Shaping a minibinder against a bacterial DNA repair methyltransferase

The target, a bacterial methylated-DNA--protein-cysteine methyltransferase: MRIQTNYYQDTFESPFGKFSIRSSEHAIEEIKFTDFQQKRTHPLIDQCKKQLEEYFNSQRFEFDLPINMNGTPFQKNVWKALCSIPFGHTVSYQSIAIQLNNHTAARAVGAANGQNPIAIIVPCHRVIGKNGSLTGYAGGIQLKQQLLNLEQSMISL

The starting binder, 67 residues long: MKLSKEERKVVRVEILKKYQPEVRGMSQEEVKEIWREVDRLPPDGTPEEIHEEYKRKIREYNRRRRQ

This is the structural model for those sequences.
């Protein structure tokens, strides 16, 4: 029996800070707001870096990359629902809970949103409080606001 | 029938997604100018008419940049 132990990783410099990217041989698995100590490249990482570069330069509005989101079934359902939120748009935590047919689950949705393994590509920054508040984001509320401003500026006047 | 501001944003997202290669290299301000030009259309434009006008304006900007 073989446990998957091969992974590839690199960092990406954005205007809003440094991100780490981790993949298997087949899919992107993590994008986080940390550094890796050791770089190990792969064409999939290179594709991801290119698409992120395009996104931050306002030249890409959806990603075309294989992803694998490791988590509980509930977490995966939340993260899949996030992927339906269009570029430049936001929804509430309650709205996601309702979409999952679990209207009492807004706090659990918030917790799962904060544990999103693949920042930006799985757009947890697009979920906000009912009153528009920018609550808990793994990269900090300043980064969340910067991502929202970047996206909204392309579709607003 | 006139699209609301929010409905126009939905169309704009679809345009950006569908025509990413053609938008590539435009600044945010160039894209916003396209939005302004399309917003001057008659108030009863359909979503399809507005989509076609965004497409036409993107191609006009690209032609000018290639000169």

The site joins three parts of the target: a loop from S58 to E62, a loop carrying F87 and H89, and the chain's end, where the helical S153, M154 and I155 lead into S156 and L157. The binder's first helix reaches all three, while its second lies mainly against the chain's end. All structures and binding outcomes here are computed, not measured. Each candidate changes two binder residues in the incumbent, the best design so far.

The first candidate changes R to H at position 24 and D to G at position 39. It is predicted to be a far weaker binder. In the first helix, R24 forms a salt bridge with target E54, while D39, in the second, only grazes target L157. The candidate has no reliable pose to inspect. Glycine may destabilize the helix, but the two effects cannot be separated.

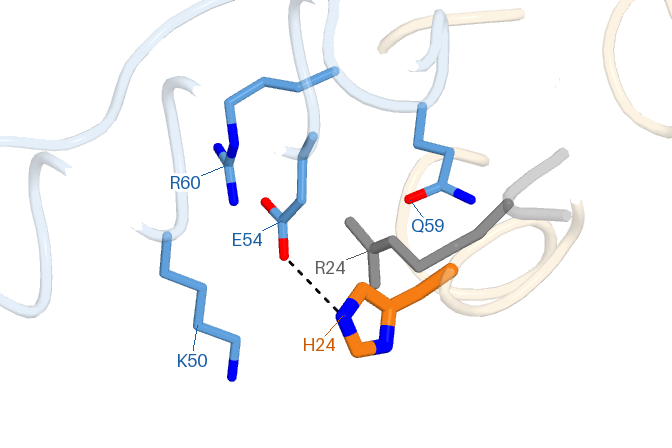
R to H at position 24 near target E54, Q59 and R60, with the old side chain gray, the new one orange and target residues blue. Here and below, any dashes link polar atoms that lie close in one sampled model; the description keeps to bonds found in a majority of the models.

Changing L to V at position 16 and K to L at position 32 is expected to reduce affinity sharply. L16 rests against target F61 and M154, and K32 against target S153. No dependable complex emerges. The shorter valine may fail to fill the space between the two hydrophobic target side chains.

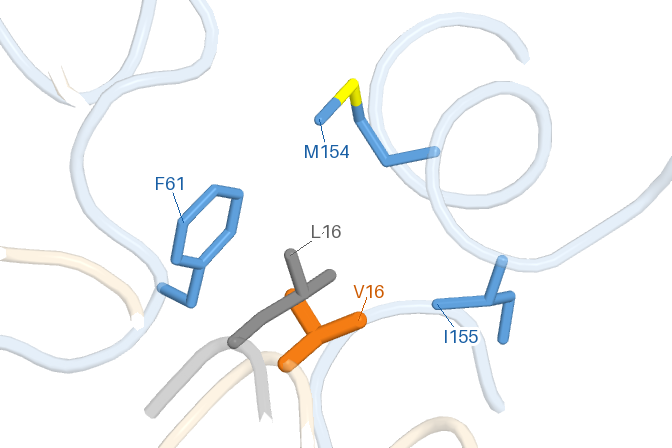
L to V at position 16, overlaid on the incumbent's pose, with target F61, M154 and I155.

Given K to Y at position 17 and V to I at position 23, the binder is predicted to bind better. K17 touches only target E62. Tyrosine keeps that contact, adds target F61 and F87, and hydrogen bonds to the F87 backbone. I23 meets target F61 as valine does, and binder L16 now also reaches F87. An aromatic ring linking the two target loops is the likelier source of the gain, though neither change is tested alone. Both are carried forward.

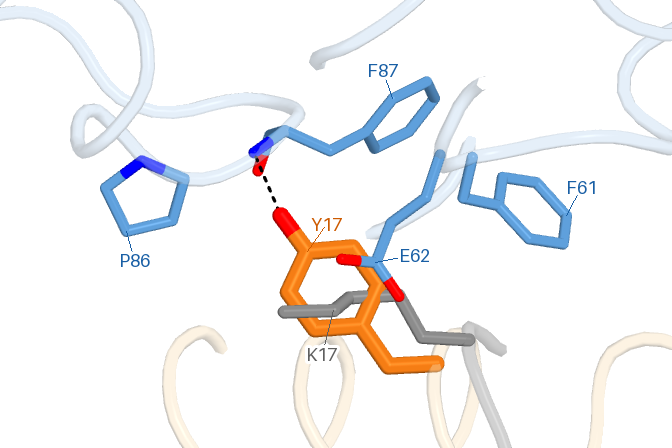
K to Y at position 17, with target F61, E62, P86 and F87.

The next candidate carries L to F at position 16 and Q to K at position 20. Its predicted binding is far weaker, and its placement uncertain. L16 sits among target F61, F87 and M154, where a rigid ring may not fit. Q20 hydrogen bonds to the backbone of the target's F61 loop; lysine lacks its amide and would bring positive charge near target R60.

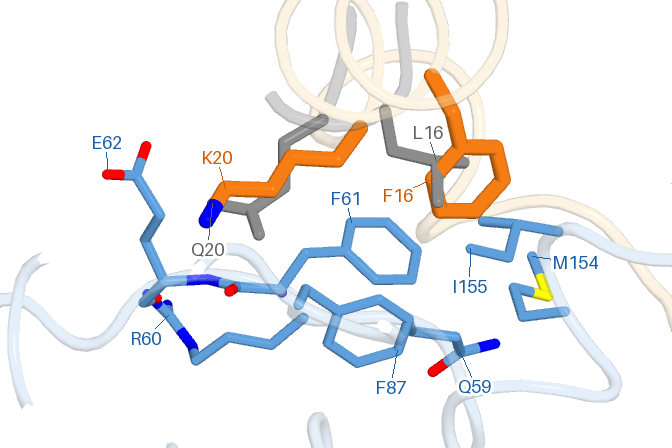
L to F at position 16 and Q to K at position 20, overlaid on the incumbent's pose, with target R60, F61, F87 and M154.

Pairing V to R at position 10 with L to Y at position 16 greatly lowers predicted affinity. V10 only brushes target H89, whereas L16 is central. The model finds no convincing pose, but a second aromatic substitution faring badly suggests that position 16 has little room for a ring.

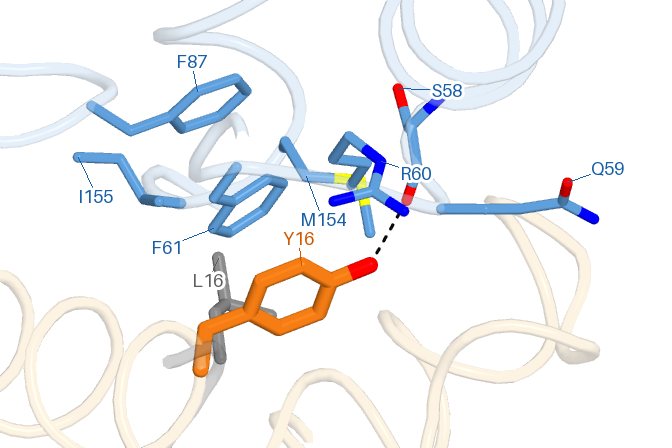
L to Y at position 16, with target F61, F87, M154 and I155.

With V to T at position 13 and P to L at position 42, the binder is expected to bind better. V13 lies against target H89 and I155. Threonine is similar in size, and its hydroxyl adds a hydrogen bond to H89, although the I155 contact goes. Binder Y17 also gains target P86. Position 42, in a loop, makes no lasting target contact before or after, so the hydrogen bond is a plausible but unproven cause. This candidate becomes the incumbent.

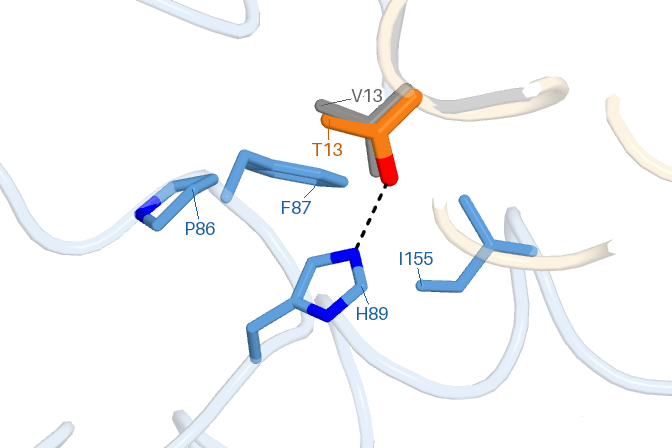
V to T at position 13, with target F87, H89 and I155.

A candidate with Q to E at position 20 and R to Y at position 24 is modelled as much the weaker binder, with no trustworthy pose. Q20 hydrogen bonds to the target F61 backbone, and R24 engages target E54 and Q59. Glutamate cannot donate a hydrogen bond as glutamine does and would lie near the acidic target E62, though the bulky tyrosine may also contribute.

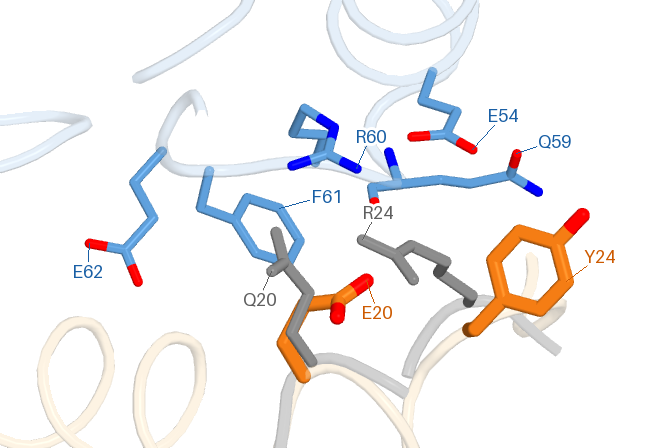
Q to E at position 20 and R to Y at position 24, overlaid on the incumbent's pose, with target E54, Q59, F61 and E62.

Changing K to R at position 9 and V to E at position 31 brings a large drop in predicted affinity. K9 lies along target I155 and S156, and V31, in the second helix, covers target M154. No pose is well defined. The first change preserves charge, so suspicion falls more on placing a carboxylate against methionine.

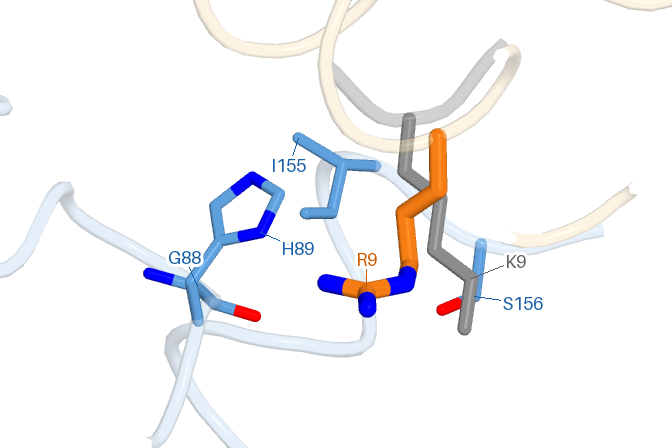
K to R at position 9, overlaid on the incumbent's pose, with target I155 and S156.

If given L to M at position 16 and Q to Y at position 28, the binder is expected to bind far worse. Methionine keeps leucine's contacts with target F61, F87, M154 and I155. Tyrosine still touches M154 but loses glutamine's hydrogen bond to target S153. Binder Q20 gives up its bond to the F61 backbone and forms one with target E62, and a few contacts appear at the target's end. These modest shifts do not explain so large a loss.

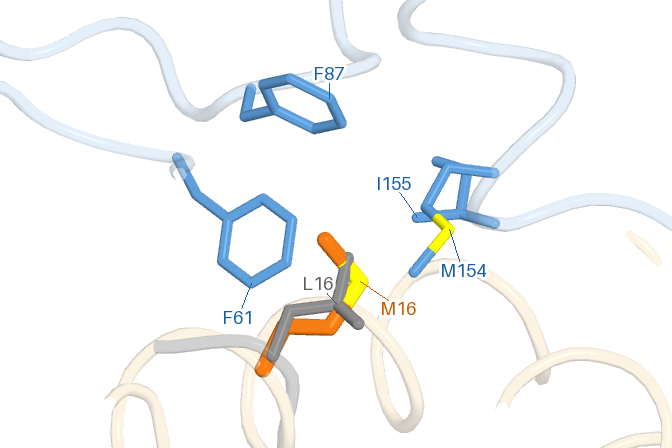
L to M at position 16, with target F61, F87, M154 and I155.

The following candidate has V to L at position 10 and Q to I at position 28. It is predicted to be neither stronger nor weaker. Leucine extends to target P86 and H89, while isoleucine trades the hydrogen bond to target S153 for contact with S58 and keeps M154. That bond therefore seems dispensable, at least alongside L10. The incumbent stays.

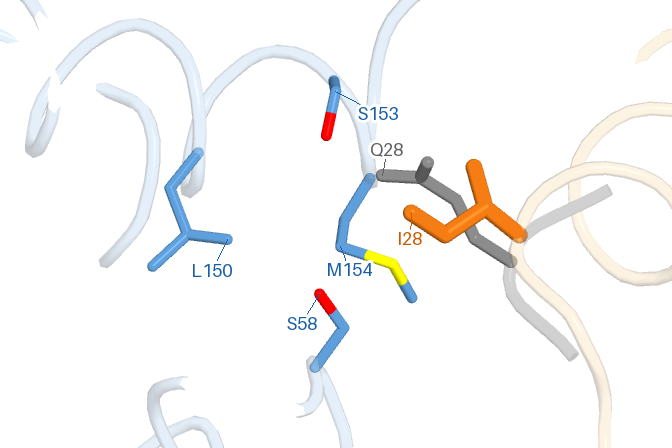
Q to I at position 28, with target S58, S153 and M154.

Together, R to Q at position 12 and K to A at position 32 are computed to cut affinity severely. R12 hydrogen bonds to the target I155 backbone and K32 to the S153 backbone, and both touch target L157. The candidate yields no credible complex. Shorter, uncharged side chains may lose this hold on the target's end from both helices.

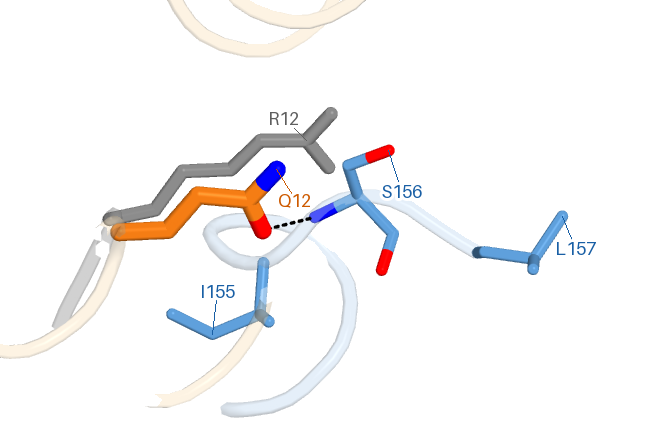
R to Q at position 12, with target I155, S156 and L157.

With T to F at position 13 and K to T at position 32, the binder is expected to bind much worse, and its pose is unresolved. Phenylalanine cannot supply threonine's hydrogen bond to target H89 and may crowd that loop. At position 32, threonine is probably too short to reach the target S153 backbone.

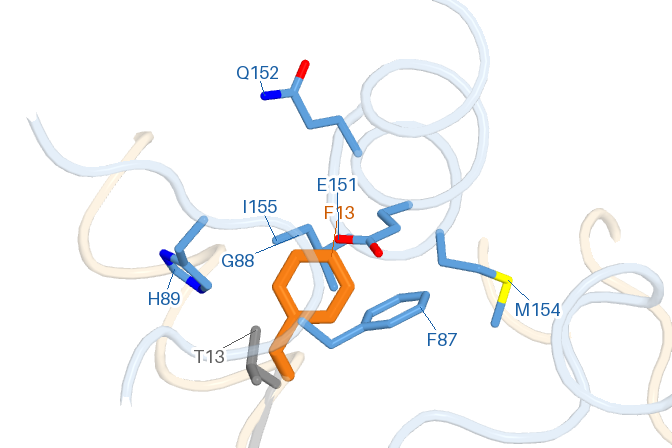
T to F at position 13, overlaid on the incumbent's pose, with target F87, H89 and I155.

Another candidate combines R to H at position 12 with W to Y at position 35. It is the weaker binder in the prediction. Both new residues keep the old backbone hydrogen bonds, to target I155 and M154 respectively, and both still touch target L157. Elsewhere, binder K9 loses target S156, Y17 loses target E62, and R24 loses a bond to target Q59. The smaller side chains may seat the binder less snugly.

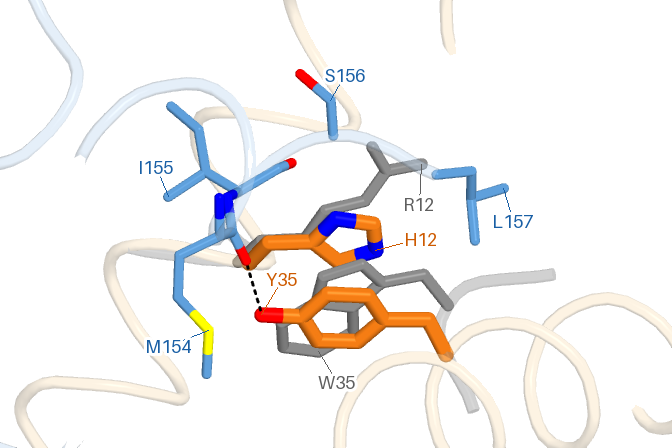
W to Y at position 35 and R to H at position 12, with target M154, I155 and L157.

Changing R to A at position 24 and H to F at position 51 enhances predicted affinity. Alanine still touches target Q59 but gives up the hydrogen bonds to it and the salt bridge to target E54. It also removes a positive charge from beside target R60. Binder V10 gains target H89, and T13 now touches target F87 and bonds to its backbone. Position 51, in the third helix, has no stable target contact with either residue. Relieved repulsion, alanine's preference for helices or an indirect effect of F51 could each help. Both changes are kept, and the earlier losses involving position 24 are hard to blame on the salt bridge alone.

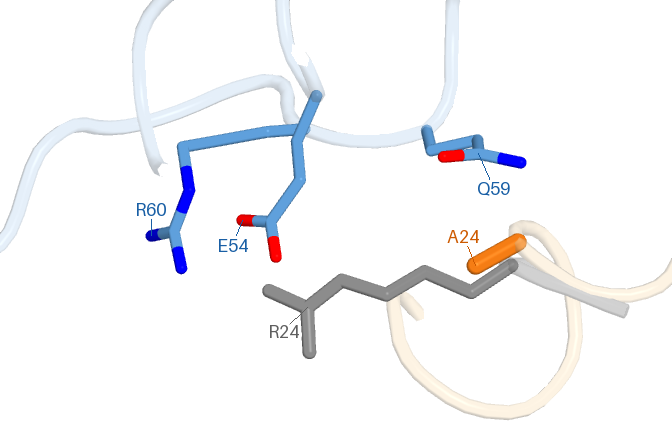
R to A at position 24, with target E54, Q59 and R60.

Given Y to Q at position 17 and D to Y at position 39, the binder is predicted to bind far worse. Y17 spans target F61, E62, P86 and F87, while D39 is peripheral. No reliable pose remains, which is consistent with losing the ring that joins the two loops, although Y39 could share the blame.

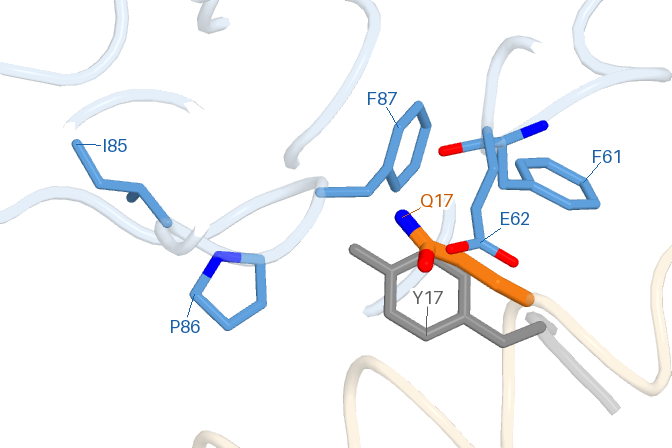
Y to Q at position 17, overlaid on the incumbent's pose, with target F61, E62, P86 and F87.

A candidate with K to V at position 9 and T to L at position 13 is predicted to be far weaker and cannot be placed with confidence. Valine has less reach than lysine toward target I155 and S156. Leucine adds bulk and cannot reproduce threonine's hydrogen bonds to target H89 and the F87 backbone.

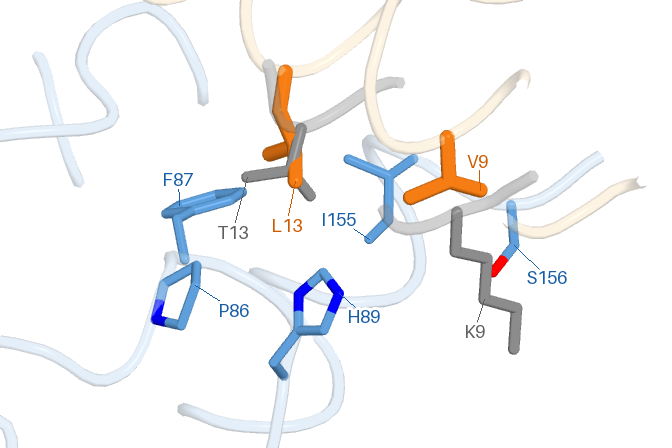
T to L at position 13 and K to V at position 9, with target F87, H89, I155 and S156.

Changing K to L at position 9 and T to R at position 13 also reduces computed affinity greatly. Here the binder adopts a different pose. L9 meets target M154 and L157 instead of I155 and S156. R13 leaves target F87 and H89, bonding to target N57 and S58 and touching L150. The long arginine may not fit threonine's place, and its new bonds evidently do not compensate.

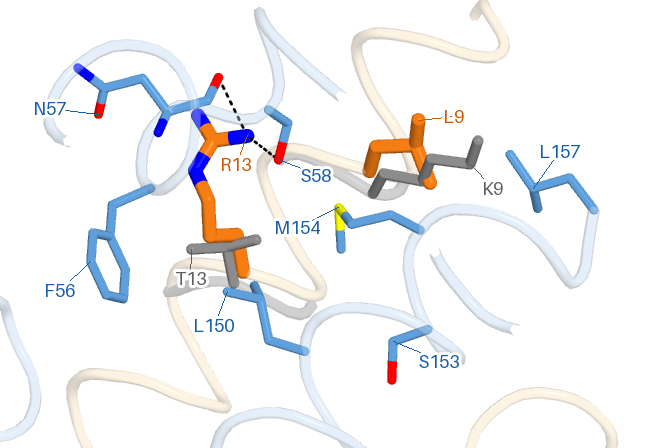
T to R at position 13 and K to L at position 9, with the incumbent overlaid on the new pose beside target N57, S58, M154 and L157.

The best design overall carries T13, Y17, I23, A24, L42 and F51, and is predicted to bind far better than the start, with a confidently modelled interface: MKLSKEERKVVRTEILYKYQPEIAGMSQEEVKEIWREVDRLLPDGTPEEIFEEYKRKIREYNRRRRQ

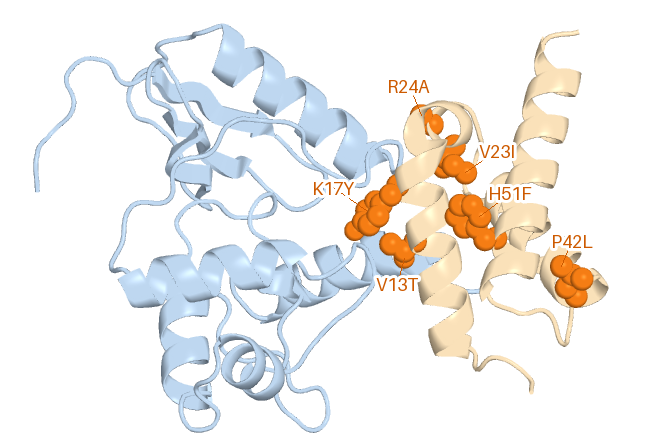
The final complex, with the target pale blue, the binder pale orange and side chains that differ from the start as orange spheres.

The predictions favor a hydrophobic center against target F61, F87, M154 and I155: leucine at binder position 16, flanked by I23 and V31, with tyrosine at 17 bridging the two loops. Around it they favor a small hydroxyl-bearing residue at 13 for target H89 and the F87 backbone, glutamine at 20 for the F61 backbone, and alanine at 24 near target R60. The target's end appears best held by K9 and by the long or large R12, K32 and W35, which bond to its backbone. Positions 10 and 28 tolerate aliphatic replacements together.

Because changes come in pairs, the cautions are inferences. The predictions disfavor replacing L16, adding bulk at 13, placing charge at 20 or 31, removing the ring at 17, and shortening the side chains that hold the target's end.